Side-chain replacements in a minibinder against a phycobilisome protein

The target was a cyanobacterial phycobilisome protein, possibly a single domain of it. Its binding site was an almost entirely helical surface, where leucines, alanines and tyrosines lay among charged side chains.

Target sequence: MQAELNELLVQAENRYLQTEELLGFKSYAETLAQRLKIYEFLRDREVVIFQPIADQIQTQFPQEKQERLEQILQQWILIFRHSAMAMLLNDSKYLQERVIDWLLGLVQAHNSQAIDTQVYQLLNTRLNELLSPKALIFLQPFLEQVKTHLLEPGTQKSTR

Starting minibinder, 63 residues: SNAQLGGSPYGYYEPGFTKLLAKRLMAVLKNHPIYEELKALVEEDDYEYDEEKFIKIFRKYFQ

All structures and binding effects described here were computed, and none was measured in an experiment. Each step altered the parent, meaning the best design up to that point, and was compared with it.

1. The binder received glutamate in place of Gln4 and tryptophan in place of Phe62. Gln4, in helix 1, had no lasting target contact, while the loop residue Phe62 rested on target Ala29. Predicted affinity was lower, and the parent was kept. The variant could not be placed reliably on the target, and neither replacement could be blamed alone.

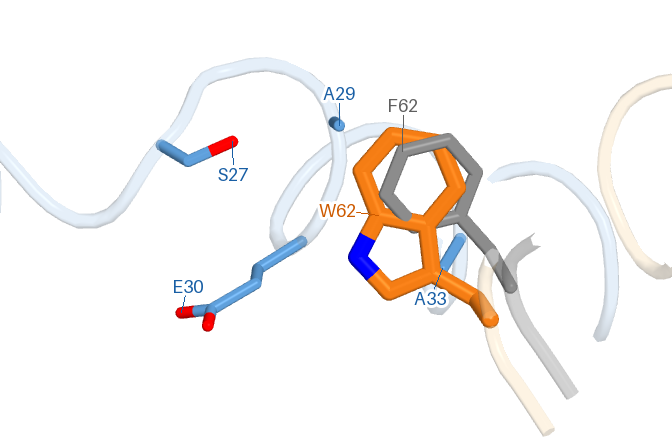
Tryptophan (orange) in place of binder Phe62 (gray), overlaid on the parent's pose near target Ala29, Glu30 and Ala33 (blue). The close-ups each come from a single predicted structure, whose polar contacts are dashed; the description keeps to bonds found in a majority of the models.

2. Aspartate went in place of Tyr10, a binder loop residue whose backbone hydrogen-bonded to target Arg81. This was predicted to diminish binding and was dropped. No dependable pose emerged. A backbone bond needs no particular side chain, so aspartate may have acted by changing the loop's shape.

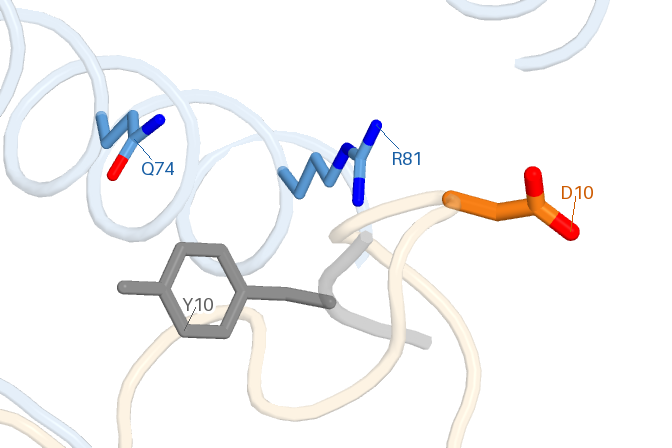
Aspartate in place of binder Tyr10, overlaid on the parent's pose beside target Gln74 and Arg81.

3. Binder helix 2 took tyrosine in place of Phe17 and arginine in place of Leu25. Phe17 had lain against target Met85, Leu88, Leu89 and Tyr94, and Leu25 against target Tyr28 and Leu32. Predicted affinity was essentially unchanged, so the parent stayed. The binder sat differently, with Tyr17 hydrogen-bonded to target Glu46 and touching Ile77, while the arginine had no stable partner. The tie therefore did not show that the original patches accepted these side chains.

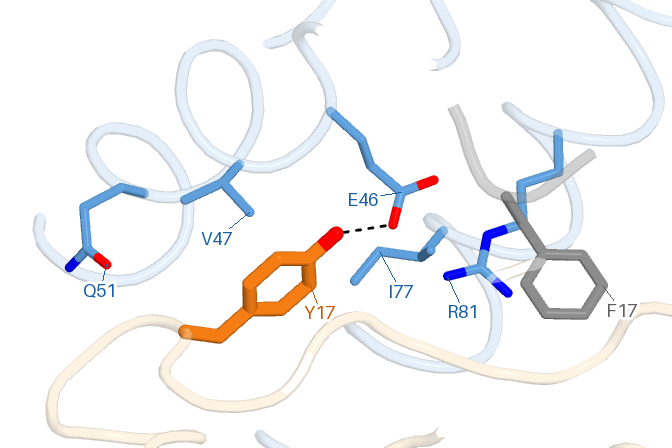
Tyrosine in place of binder Phe17 near target Glu46, Ile77 and Arg81, with the parent overlaid on the new pose.

4. This step put valine in place of binder Leu21, which met target Leu88 and Leu89 from helix 2. The variant had lower predicted affinity and was set aside. Its position on the target was uncertain, but valine is shorter and less suited to helices, and either property could have mattered.

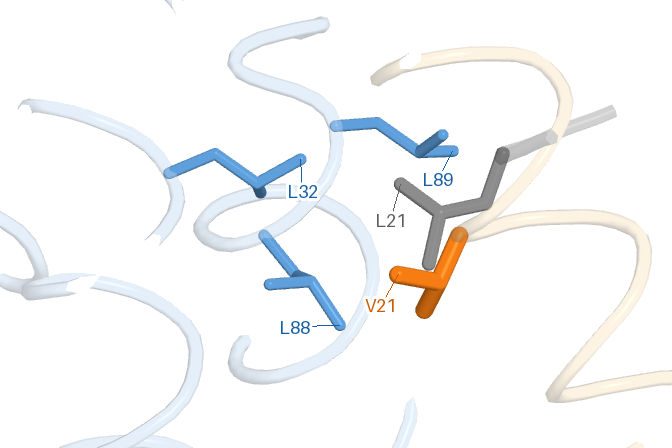
Valine in place of binder Leu21, overlaid on the parent's pose with target Leu32, Leu88 and Leu89.

5. Alanine was tried in place of Leu5, a residue of binder helix 1 with no consistent target contact. The replacement was predicted to diminish binding and was not kept. It gave no reliable pose, and the parent's contacts did not explain the loss.

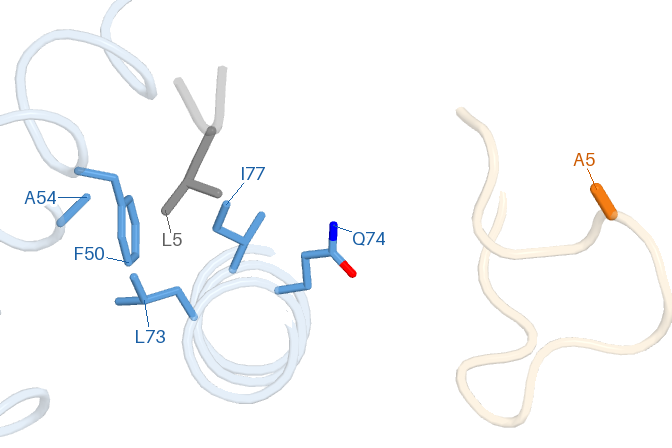
Alanine in place of binder Leu5, overlaid on the parent's pose near target Phe50, Gln74 and Ile77.

6. The binder took glutamate in place of Gly11 and valine in place of Glu51. The loop glycine had grazed target Arg81, while Glu51, in helix 4, had touched target Tyr39 and formed a salt bridge with Arg43. Predicted affinity fell, and the parent remained. The bound arrangement was unresolved. Losing the charge pair or the glycine's flexibility could each have contributed.

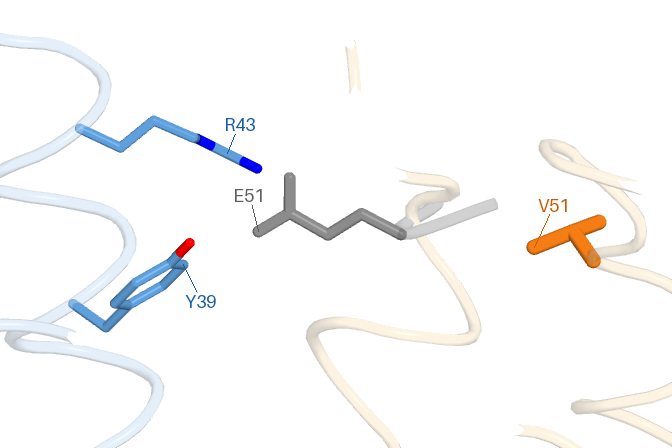
Valine in place of binder Glu51, overlaid on the parent's pose beside target Tyr39 and Arg43.

7. In binder helix 2, alanine went in place of Leu20 and glutamine in place of Arg24. Both old residues had touched target Leu89, and Arg24 had also hydrogen-bonded to its backbone and formed a salt bridge with target Asp91. The pair was predicted to diminish binding and was discarded. No trustworthy pose resulted. Less nonpolar cover and a missing positive charge were plausible causes that this step could not separate.

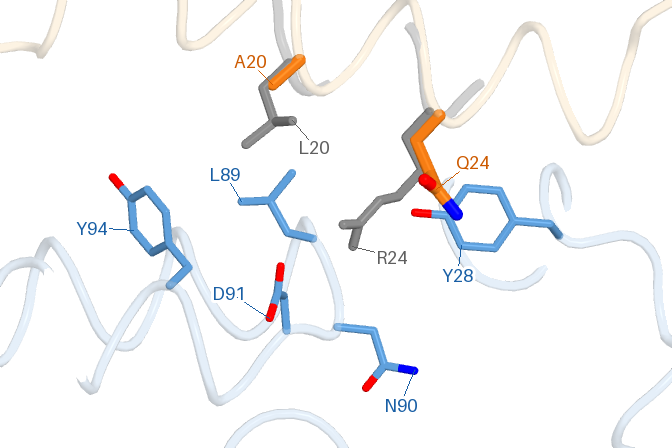
Alanine in place of binder Leu20 and glutamine in place of Arg24, overlaid on the parent's pose near target Leu89 and Asp91.

8. Leucine stood in place of binder Val28, which had leaned on target Tyr28 from helix 2. Predicted affinity was lower, so valine stayed. The variant had no well-defined placement. Since both side chains are nonpolar, size or shape may have been the difficulty.

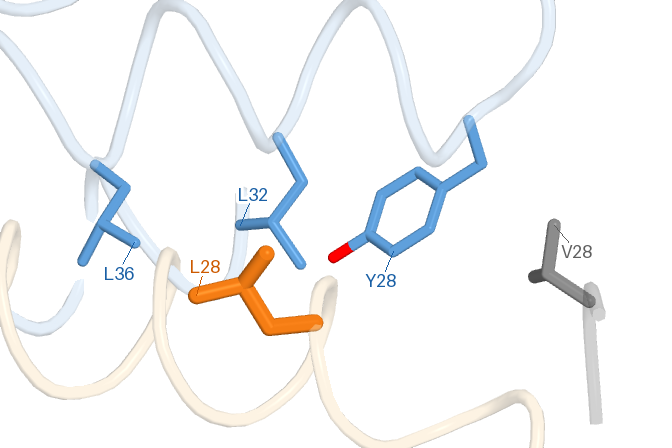
Leucine in place of binder Val28, overlaid on the parent's pose with target Tyr28, Leu32 and Leu36.

9. Glutamine went in place of Tyr12, a binder loop residue that lay against target Tyr39 and Arg81. This was predicted to diminish binding, and the parent was retained. New contacts could not be assigned with confidence. A flexible amide probably offered those neighbours less surface than a flat ring had.

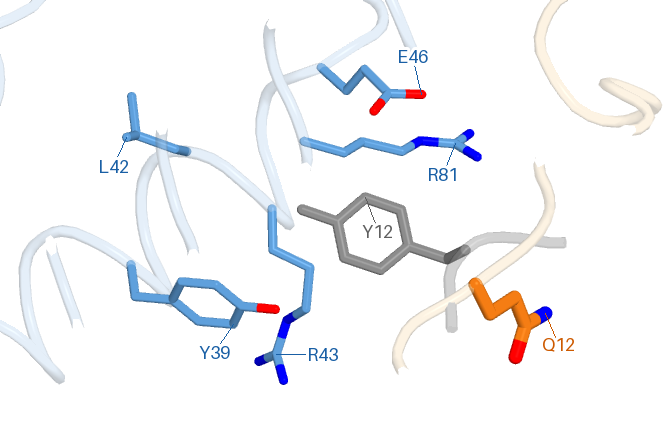
Glutamine in place of binder Tyr12, with target Tyr39, Arg43, Glu46 and Arg81.

10. Aspartate was put in place of the same binder Tyr12, the neighbour of target Tyr39 and Arg81. Predicted affinity was lower, and tyrosine stayed. The pose was again uncertain. A negative charge might seem suited to a nearby arginine, but it apparently could not make up for the ring.

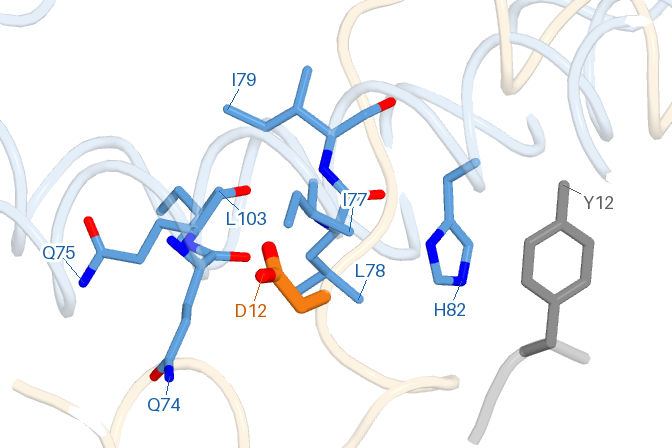
Aspartate in place of binder Tyr12, overlaid on the parent's pose, with target Gln74, Ile77, Leu78 and His82.

11. Tryptophan was put in place of binder Tyr12, again changing the side chain against target Tyr39 and Arg81. Predicted affinity was far higher, and this variant became the parent. In a shifted pose, Trp12 nestled among target Tyr39, Leu42, Arg43, Glu46, Phe80, Arg81 and Ala84 and hydrogen-bonded to Glu46. Binder Glu14 also gained a hydrogen bond to target His82. The larger ring probably filled a pocket between target helices more fully, a reading consistent with the losses for the smaller, polar glutamine and aspartate.

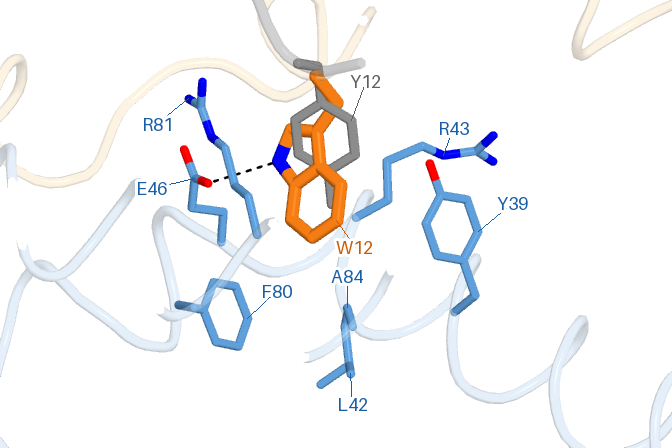
Tryptophan in place of binder Tyr12, with target Tyr39, Leu42, Glu46, Phe80 and Arg81.

12. The binder received aspartate in place of Trp12 and glycine in place of Val28. Trp12 had occupied the pocket around target Tyr39 and Phe80, and Val28 had touched target Tyr28. Together the replacements were predicted to diminish binding greatly, and both were dropped. No credible pose was found. An emptied pocket would fit step 10, although glycine could also have cost packing and loosened helix 2.

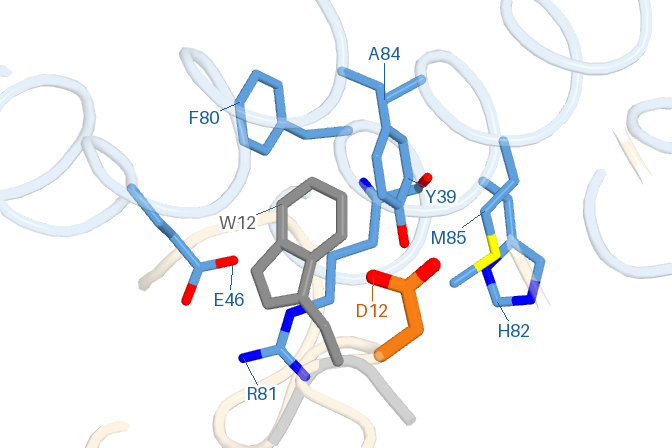
Aspartate in place of binder Trp12, overlaid on the parent's pose near target Tyr39, Phe80 and Arg81.

13. Binder helix 4 took tyrosine in place of Phe58, whose ring covered target Leu32, Ala33 and Leu36. Predicted affinity was lower, so phenylalanine was kept. Tyr58 preserved those contacts and added hydrogen bonds to the backbone of target Ala29 and Ala33. The bonds may not have repaid the cost of taking a hydroxyl out of water and into a nonpolar patch.

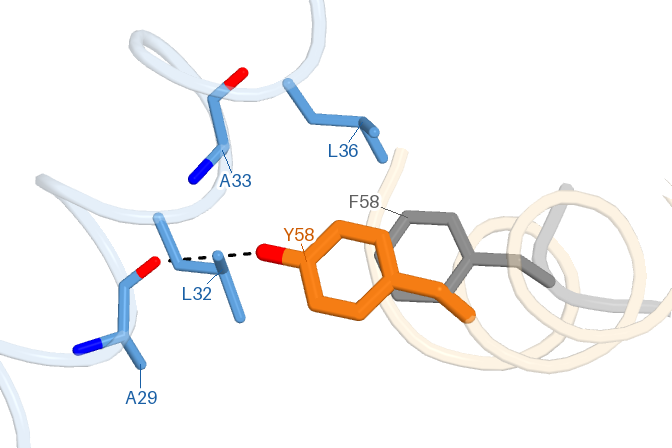
Tyrosine in place of binder Phe58, with target Ala29, Leu32, Ala33 and Leu36.

14. This step gave the binder leucine in place of Asn2 and proline in place of Lys30. Asn2, in helix 1, had only brushed target Gln51 and Asp55, and the loop residue Lys30 had no regular partner. The pair was predicted to boost binding and was carried forward. Leu2 settled against target Phe50 and Gln51, while Pro30 made no lasting contact. Added nonpolar packing was a plausible reason, but proline might also have stiffened its loop, and neither was tested alone.

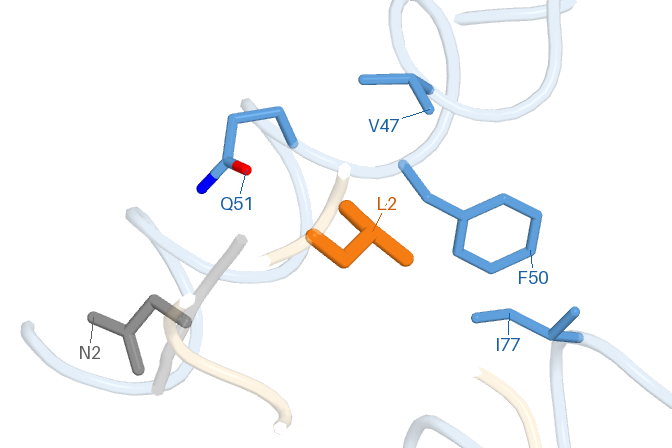
Leucine in place of binder Asn2 near target Phe50 and Gln51, with the parent overlaid on the new pose.

15. Near the binder's amino terminus, leucine went in place of Ser1 and glutamate in place of Gln4. Ser1 had no persistent contact, and Gln4 lightly touched target Gln51. Predicted affinity dropped, leaving the parent unchanged. Leu1 reached target Gln66 and Glu70, the new glutamate held no contact, and binder Glu52 gained a salt bridge with target Arg43. These contacts did not explain the decline. Glutamate at position 4 had also appeared in step 1, but was never isolated.

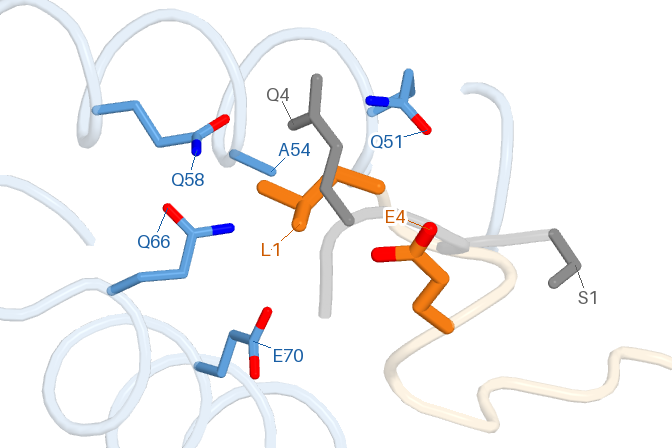
Leucine in place of binder Ser1 and glutamate in place of Gln4 near target Gln51, Gln66 and Glu70, with the parent overlaid on the new pose.

16. Phenylalanine was tried in place of Thr18, a residue of binder helix 2 without a stable target contact. It was predicted to boost binding and was kept. Phe18 lay against target Tyr39 and Leu88, and binder Tyr13 gained contact with target Met85. Meanwhile, binder Leu5 lost contact with target Glu70, and Trp12 lost its hydrogen bond to target Glu46. The added nonpolar packing probably outweighed these losses, suggesting that the tryptophan's fit mattered more than its hydrogen bond.

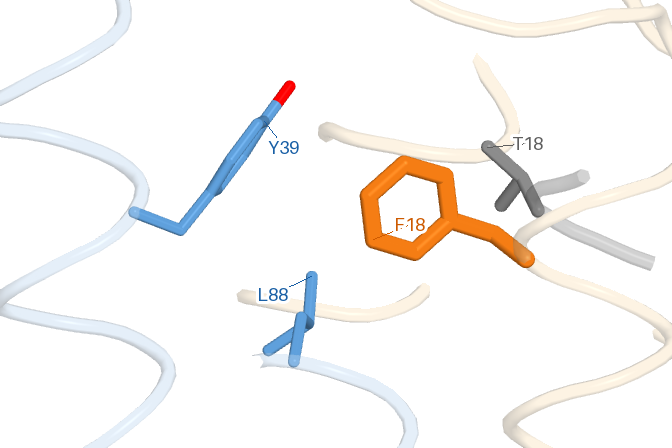
Phenylalanine in place of binder Thr18, with target Tyr39 and Leu88.

The best design came from step 16. It carried leucine in place of Asn2, tryptophan in place of Tyr12, phenylalanine in place of Thr18 and proline in place of Lys30. Its predicted affinity was far higher than that of the starting design, and its interface was modelled with confidence.

Final sequence: SLAQLGGSPYGWYEPGFFKLLAKRLMAVLPNHPIYEELKALVEEDDYEYDEEKFIKIFRKYFQ

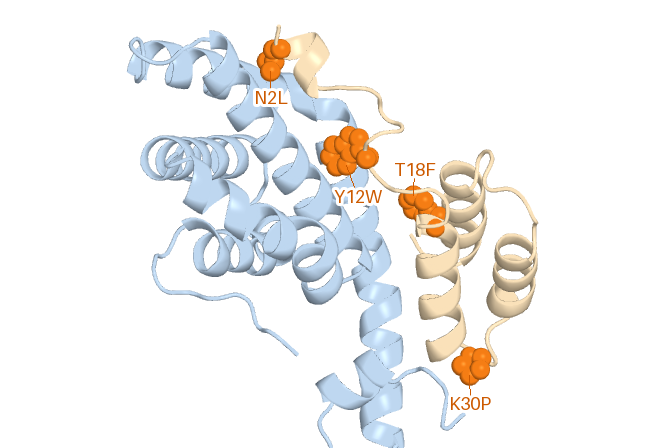
The whole final complex, with the target pale blue, the binder pale orange and the side chains that differ from the start as orange spheres.

The predictions favored, above all, a large aromatic side chain at binder position 12, with tryptophan filling the pocket lined by target Tyr39, Leu42, Phe80 and Arg81. They also favored phenylalanine at binder position 18, against target Tyr39 and Leu88, and at 58, against target Leu32, Ala33 and Leu36. In the binder, leucine was preferred to valine at 21 and valine to leucine at 28, while Leu2 and Pro30 were supported only as a pair.

Binder Phe17, Leu20 and Leu25 extended the nonpolar face. Salt bridges joined binder Glu14, Arg24, Glu51 and Arg59 to target Arg98, Asp91, Arg43 and Glu40, respectively, though none was tested alone. The predictions argued against small polar residues at binder position 12, a hydroxyl on the ring at 58, aspartate at 10 and alanine at 5. Overall, they favored closely fitted nonpolar side chains with complementary charges around them.